Designing a nanobody against a Lactobacillaceae phage protein

The target, a phage protein from Lactobacillaceae: MSDDELLLILKTNLGISSTTRDTYLKPLLKSTRDELVNQKGIPVDDVTSEMFLVDLTAFRYRNRGEGVMPRNLAYRLHNLMIHRQGEQSRAASTDGGGD

The starting nanobody, numbered sequentially like the target rather than by an antibody scheme: EVQLLESGGGLVQPGGSLRLSCAASGRYFMAYTLAWFRQAPGKERELVSEIKISGSTNYADSVKGRFTISRDNSKNTLYLQMNSLKPEDTAVYYCNARYKSRSSAIDYWGQGTLVTVSS

Here is the predicted structure of the unmutated complex.
Amino acid sequence: MSDDELLLILKTNLGISSTTRDTYLKPLLKSTRDELVNQKGIPVDDVTSEMFLVDLTAFRYRNRGEGVMPRNLAYRLHNLMIHRQGEQSRAASTDGGGD
Amino acid sequence: EVQLLESGGGLVQPGGSLRLSCAASGRYFMAYTLAWFRQAPGKERELVSEIKISGSTNYADSVKGRFTISRDNSKNTLYLQMNSLKPEDTAVYYCNARYKSRSSAIDYWGQGTLVTVSS
């Protein structure tokens, strides 16, 4: 799903129907994606990771970038990182020539 | 996982109206492109109407001006208002939800609801 499509879902989540917040919401979504990809190693390419990006971005918008991540979001982040680690382990085994 | 359940089908006279509903269970209903398909006996399943996450709608030429698709994200429900019904509209109507990511496309289907327009 494109960032423009994810923005529509994010705005629906937030109850926003206008474009007046887009100059803030677009960079917030992008910076949140870049953090997940570049710092957490999460490719954000399936329904589970894309909806986590939306929910984390919504949390950051509602809290003005302040506050401790809620337990449910922290749990979801942990599960995404564990899944990513499992994929890296499988890929390394495959590249290791059938060990 | 999304489960879809259609309702509102039945027997109606030509020129009559029906309203179909599709109740969805599961998460992220607002993230799906939603559609109604129909299948008449001996025919292939065909797209009737779709509504995207943007709210943009498409209609088959055979139903334009008579049918109206709508969605209510707060109730996880898709609707089809069918007016000026014709015998040719007789079919089983199916609800569809599609999520398209970069890595995959996922489709969910309801069991269908029968609409009979008797002349």

All structures and binding effects described here were predicted, not measured.

Step 1. Two mutations, Y to E at position 28 and S to T at position 101, rendered the binder less potent in the prediction than the template, meaning the best design so far. In CDR1, Y28 had rested against target M51 and hydrogen-bonded to D55 and R76, while S101 in CDR3 had bonded to the backbone of target D45. The mutant could not be placed reliably. A carboxylate near D55 may have been repelled, but either mutation could have been responsible.

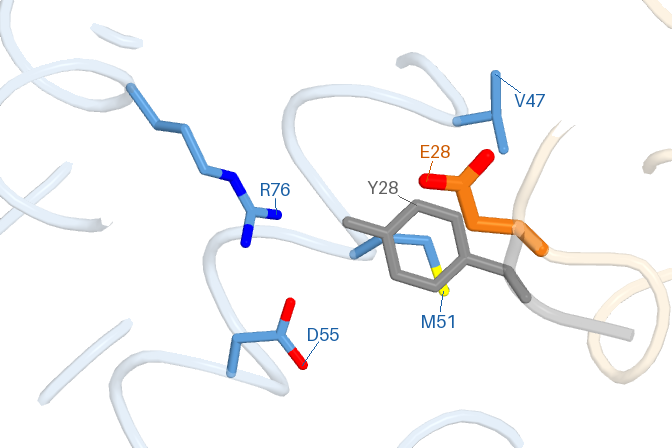
Y to E at position 28 beside target V47, M51, D55 and R76, with the old side chain gray, the new one orange and target residues blue. Here and below, any dashes link polar atoms that lie close in one sampled model; the description keeps to bonds found in a majority of the models.

Step 2. Under Y to R at position 28 and Y to F at position 99, predicted binding was far worse. Y99, in CDR3, had lain against target M1, V47 and M51 and hydrogen-bonded to E50. Phenylalanine lacks the hydroxyl for such a bond, and arginine gave up the ring that had met M51. With no dependable pose, both explanations remained inferences.

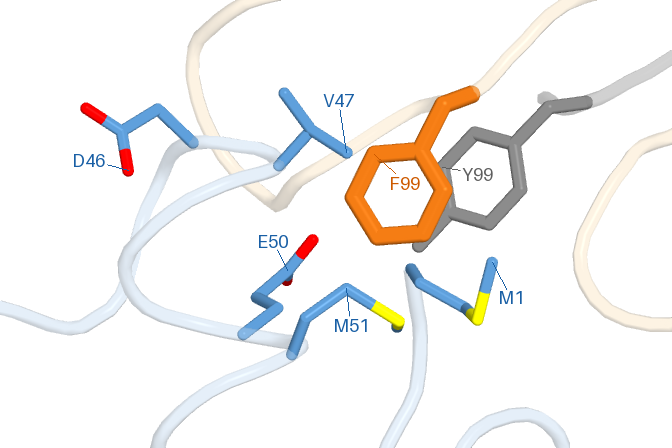
Y to F at position 99, with target M1, D46, V47, E50 and M51.

Step 3. Against the template, A to W at position 31 likely lost on binding. The methyl group of A31, in CDR1, had touched I9 and M51, hydrophobic residues on the target's helices. Tryptophan offered much more nonpolar surface, but in this sequence it yielded no trustworthy pose, so there were no new contacts to explain the loss.

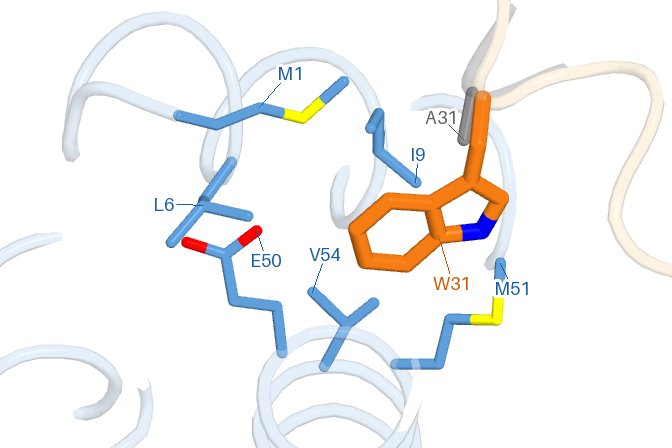
A to W at position 31, with target M1, L6, I9, E50, M51 and V54.

Step 4. Swapping in Y to F at position 99 and S to M at position 103 left a weaker predicted binder. Both mutations removed a CDR3 hydroxyl: Y99 had bonded to target E50, and S103 to the backbone of target D45. The placement was again uncertain, and the two effects could not be separated.

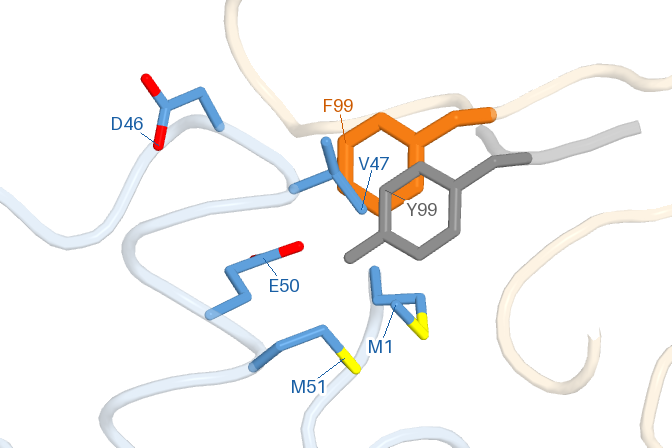
Y to F at position 99 among target M1, D46, V47, E50 and M51.

Step 5. Together, M to Y at position 30 and S to T at position 104 rendered the binder more potent in the model. Y30, in CDR1, kept methionine's contacts with target I9 and T12 and also reached N13, forming a hydrogen bond. In CDR3, S104 had had no steady partner, whereas T104 leaned on target D46, and binder S103 now packed against D45. Tyrosine plausibly suited a helix face that ran from nonpolar to polar, although either mutation could have supplied the gain. This design became the template.

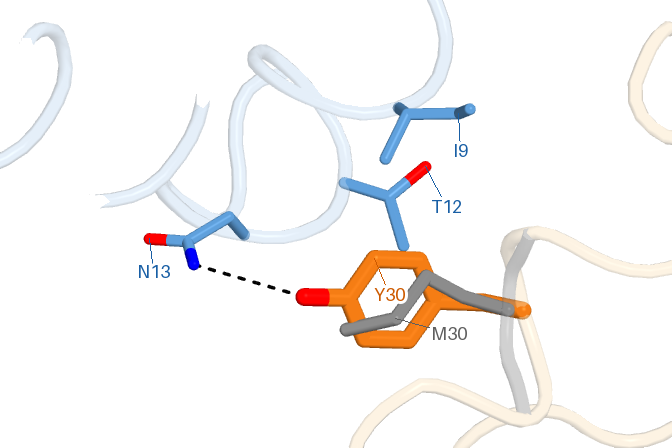
M to Y at position 30, with target I9, T12 and N13.

Step 6. Under I to M at position 53 and S to F at position 54, both in CDR2, computed binding was worse. I53 had covered target E5, L8 and I9, but M53 retained only I9. F54 spread over L8, I9 and T12, where serine had merely grazed L8. CDR1 also shifted: Y28 and Y30 found new packing, but R27 lost a salt bridge to target D55, and Y28 lost its hydrogen bond to the same residue. The added hydrophobic contact apparently did not repay these losses.

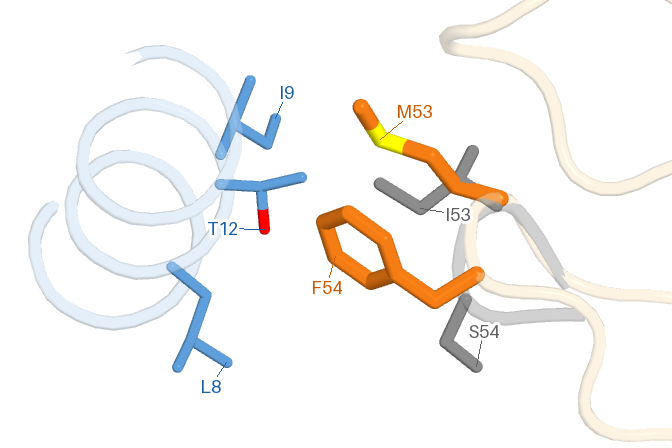
I to M at position 53 and S to F at position 54, with the old binder laid onto the new pose beside target L8, I9 and T12.

Step 7. Against the template, A to W at position 31 with S to K at position 103 likely won on binding. Where alanine had reached only target I9 and M51, W31 also met M1, L6, E50 and V54, spanning a largely hydrophobic patch between helices. K103 kept the backbone-to-backbone bond with target D45, traded serine's side-chain hydrogen bond for a salt bridge to D45, and packed against D46. Binder Y99 gained a bond to the V47 backbone, while Y28, I53 and Y99 each shed some packing. The same tryptophan had lost in step 3, so its value seemed to depend on the surrounding sequence, which now included Y30, K103 and T104. Both mutations were carried forward.

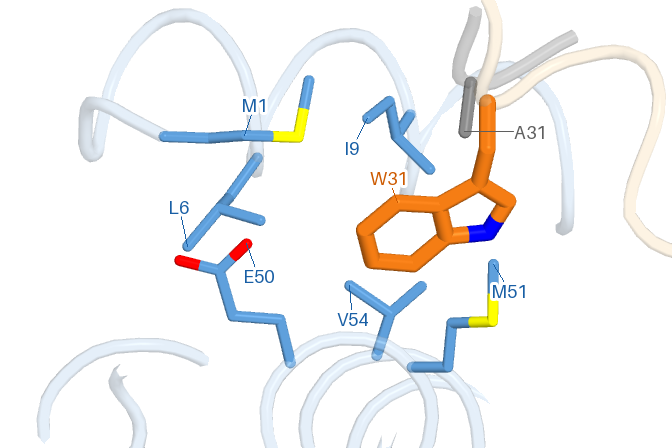
A to W at position 31 amid target M1, L6, I9, E50, M51 and V54.

Step 8. Swapping in W to A at position 31 and R to A at position 102 weakened the modelled binding. A31 fell back to target I9 and M51, and binder Y99 lost its bond to the V47 backbone, although the packing shed in step 7 returned. In CDR3, A102 still touched target D45, as arginine had, and added a backbone hydrogen bond to it. The emptied hydrophobic patch was a likely cause, but removing a positive charge near an acidic loop could also have contributed.

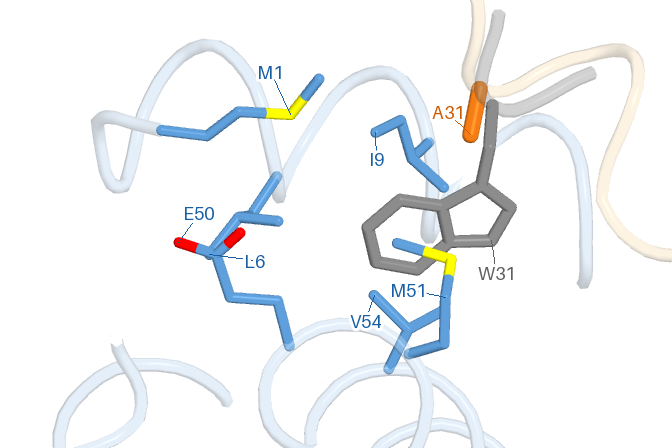
W to A at position 31, with target M1, L6, I9, E50, M51 and V54.

Step 9. The pair W to T at position 31 and Y to E at position 99 rendered the binder far less potent, as predicted from its structure, and no reliable pose emerged. Both aromatic rings that had touched target M1 were gone. Threonine was probably too small to cover the patch under W31, and glutamate would have brought a negative charge close to target E50.

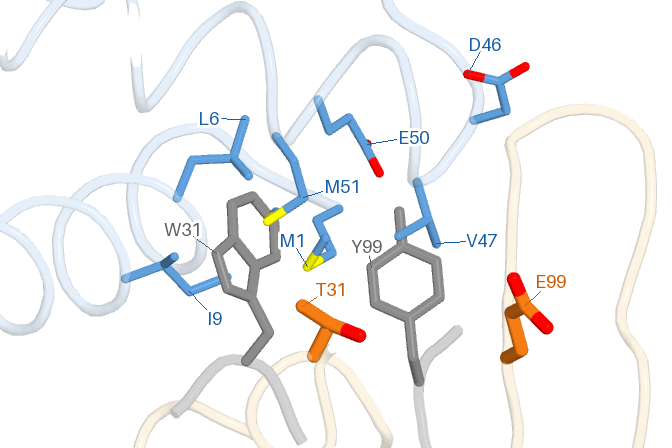
W to T at position 31 and Y to E at position 99, with target M1, L6, I9, D46, V47, E50 and M51.

Step 10. Under Y to F at position 28 and Y to W at position 30, predicted binding was far worse. F28 stayed on target M51 but could not hydrogen-bond to D55. W30 kept only T12, giving up I9 and the bond to N13. In CDR3, T104 and I106 also let go of target V47. Aromatic character alone was evidently insufficient at one or both positions.

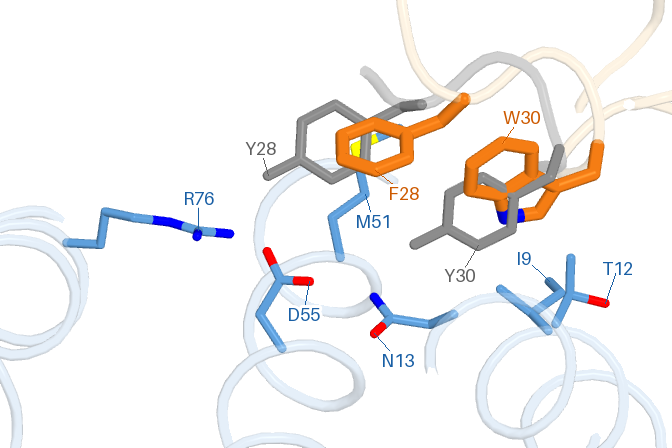
Y to W at position 30 and Y to F at position 28, with target I9, T12, N13, M51, D55 and R76.

Step 11. Against the template, S to G at position 54 with Y to I at position 99 likely tied on binding. G54, like serine, only brushed target L8. I99 kept contact with target V47 but lost M1 and the hydrogen bonds to E50 and the V47 backbone. Binder S101 gained packing on V47 as T104 lost it. Tyrosine's bonds therefore looked dispensable in this setting, unless glycine had compensated. The template was retained.

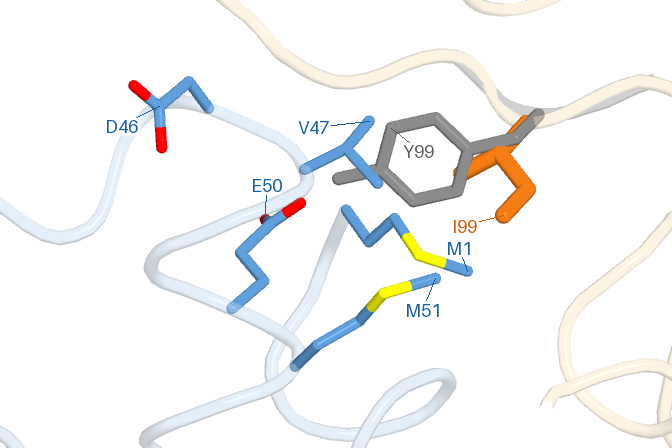
Y to I at position 99, with target M1, D46, V47, E50 and M51.

Step 12. Swapping in Y to T at position 30 left a far weaker binder in the prediction. T30 still touched target T12 and hydrogen-bonded to N13, but no longer packed against I9 or N13, and binder Y99 lost its bond to the V47 backbone. This lone mutation showed that the N13 bond was not enough. Contact with I9, which W30 had also lacked, was probably part of tyrosine's value.

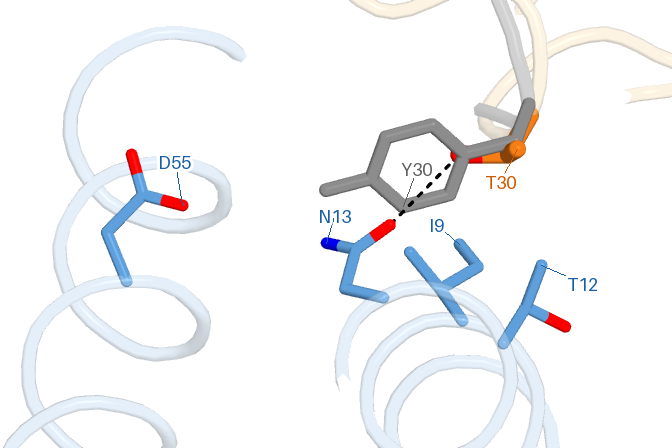
Y to T at position 30, with target I9, T12, N13 and D55.

Step 13. Combining W to I at position 31 with I to Y at position 53 rendered the binder far less potent in the model. I31, though hydrophobic, reached only target I9 and M51, just as alanine had. Y53 left E5, kept I9, and picked up M1, L8 and a backbone hydrogen bond with T12. In CDR3, Y99 regained target M51 and S101 bonded to E50, but Y99 lost its bond to the V47 backbone. The new contacts seemingly could not replace the broad indole ring, though Y53 may have carried its own cost.

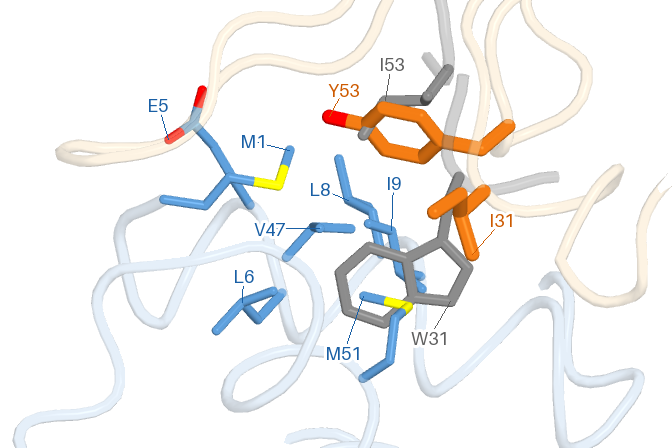
W to I at position 31 and I to Y at position 53, with target M1, E5, L6, L8, I9, V47 and M51.

Step 14. Under K to Y at position 100, computed binding was worse. Both side chains at this CDR3 position had only marginal contact with target M1, so direct contacts did not explain the result. Neighboring Y99 lost its bond to the target's V47 backbone, which suggested an indirect effect on the loop.

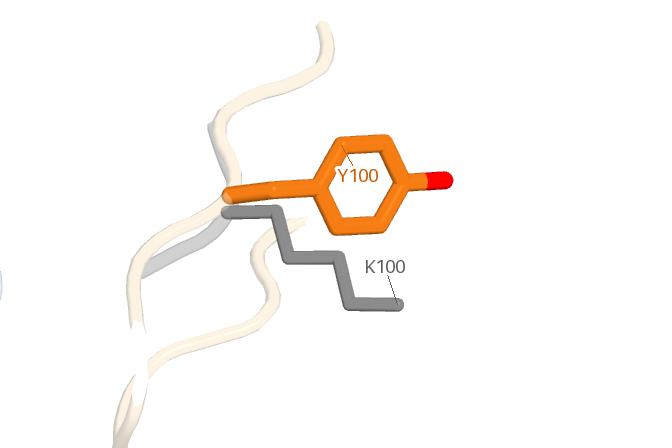
K to Y at position 100, with no target residue near enough to be drawn.

Step 15. Against the template, Y to K at position 32 with S to R at position 54 likely lost on binding by a wide margin. Y32, in CDR1, had scarcely reached target M51, and S54 had scarcely reached L8. The mutant had no credible pose, and such slight contacts did not account for the drop. Long, charged side chains may have fitted poorly beside these nonpolar residues, or Y32 may have supported its own loop.

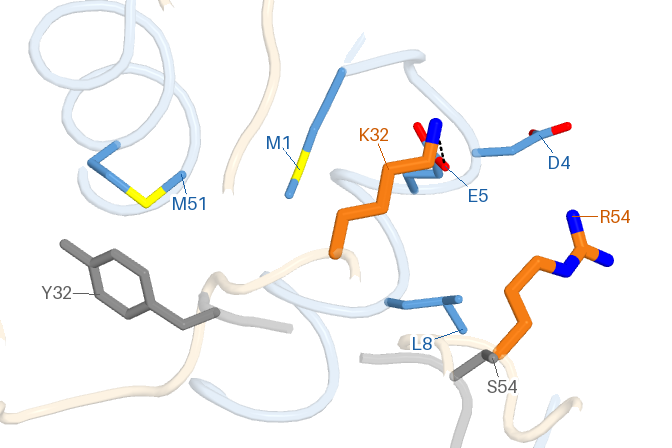
S to R at position 54 and Y to K at position 32, with target M1, D4, E5, L8 and M51.

Step 16. Swapping in Y to A at position 28 and Y to R at position 99 left a far weaker predicted binder, with no well-defined pose. Alanine removed the ring that had lain on target M51 and the hydroxyl that had bonded to D55. Arginine might have paired with target E50, but it also put a charge where Y99 had met nonpolar M1 and V47. Neither mutation could be blamed alone.

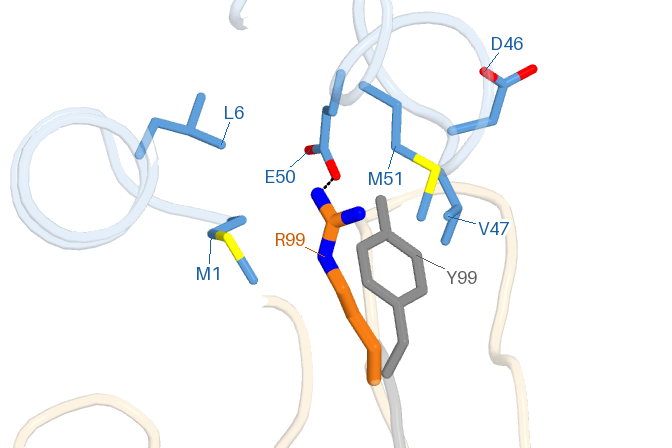
Y to R at position 99, with target M1, L6, D46, V47, E50 and M51.

Step 17. On its own, I to L at position 106 rendered the binder more potent in the prediction. Both residues packed against target V47 from CDR3, so the contacts did not reveal why. Leucine branches farther from the backbone and may have fitted V47 or the loop more comfortably. It entered the template.

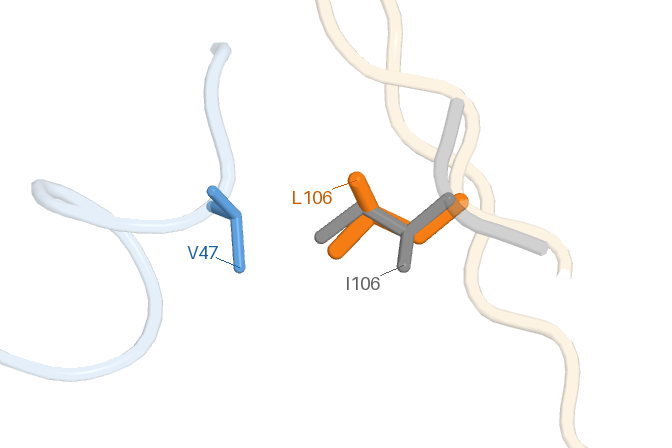
I to L at position 106, with target V47.

Step 18. Under K to S at position 103, modelled binding was far worse. S103 kept the backbone pairing and packing with target D45 and added a hydrogen bond to its backbone, but lost the salt bridge and the contact with D46. Binder T104 also lost its bond to the target's V47 backbone. This single reversal isolated lysine's contribution, which probably came from a long, positive side chain lying along an acidic loop.

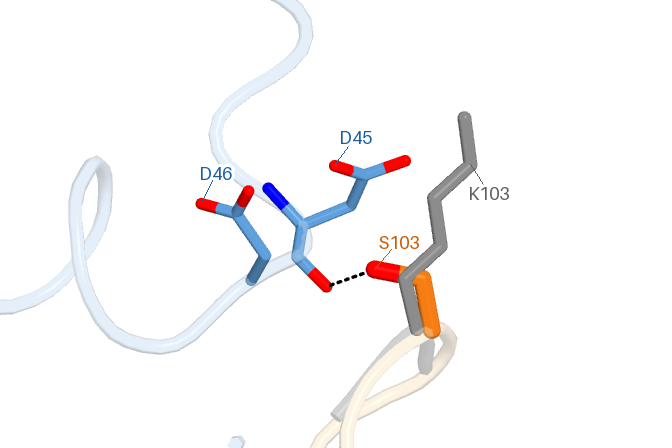
K to S at position 103, with target D45 and D46.

The best design was the template from step 17. It carried Y30, W31, K103, T104 and L106, had a confidently modelled interface, and was predicted to bind far better than the starting nanobody.

Its sequence: EVQLLESGGGLVQPGGSLRLSCAASGRYFYWYTLAWFRQAPGKERELVSEIKISGSTNYADSVKGRFTISRDNSKNTLYLQMNSLKPEDTAVYYCNARYKSRKTALDYWGQGTLVTVSS

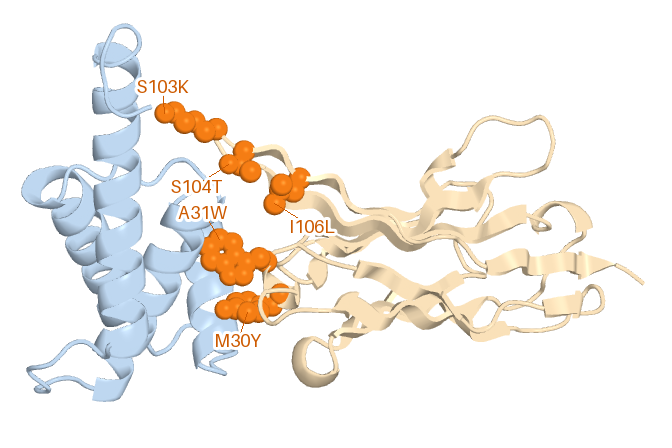
The whole final complex, with the target pale blue, the binder pale orange and the side chains that differ from the start as orange spheres.

On the target's helices, the predictions favored aromatic side chains from CDR1. Binder Y30 combined packing on I9 with a hydrogen bond to N13. W31 covered the patch around L6, I9, M51 and V54, though it succeeded only alongside other mutations. Y28 joined packing on M51 to bonds with D55 and R76, and neighboring R27 formed a salt bridge with D55. From CDR2, I53 lay against E5 and I9.

Around target D45, D46 and V47, the predictions favored a CDR3 with a positive charge at position 103, backbone hydrogen bonds from residues 101, 103 and 104, and leucine at 106 against V47. Position 99 accepted tyrosine or, alongside G54, isoleucine.

The clearest things to avoid, each predicted from a single mutation, were threonine at 30, serine at 103 and tyrosine at 100. Paired mutations gave less certain warnings against replacing Y28, shrinking W31, placing a charge at 99, or introducing larger residues at 32's neighbor loop, CDR2, at positions 53 and 54.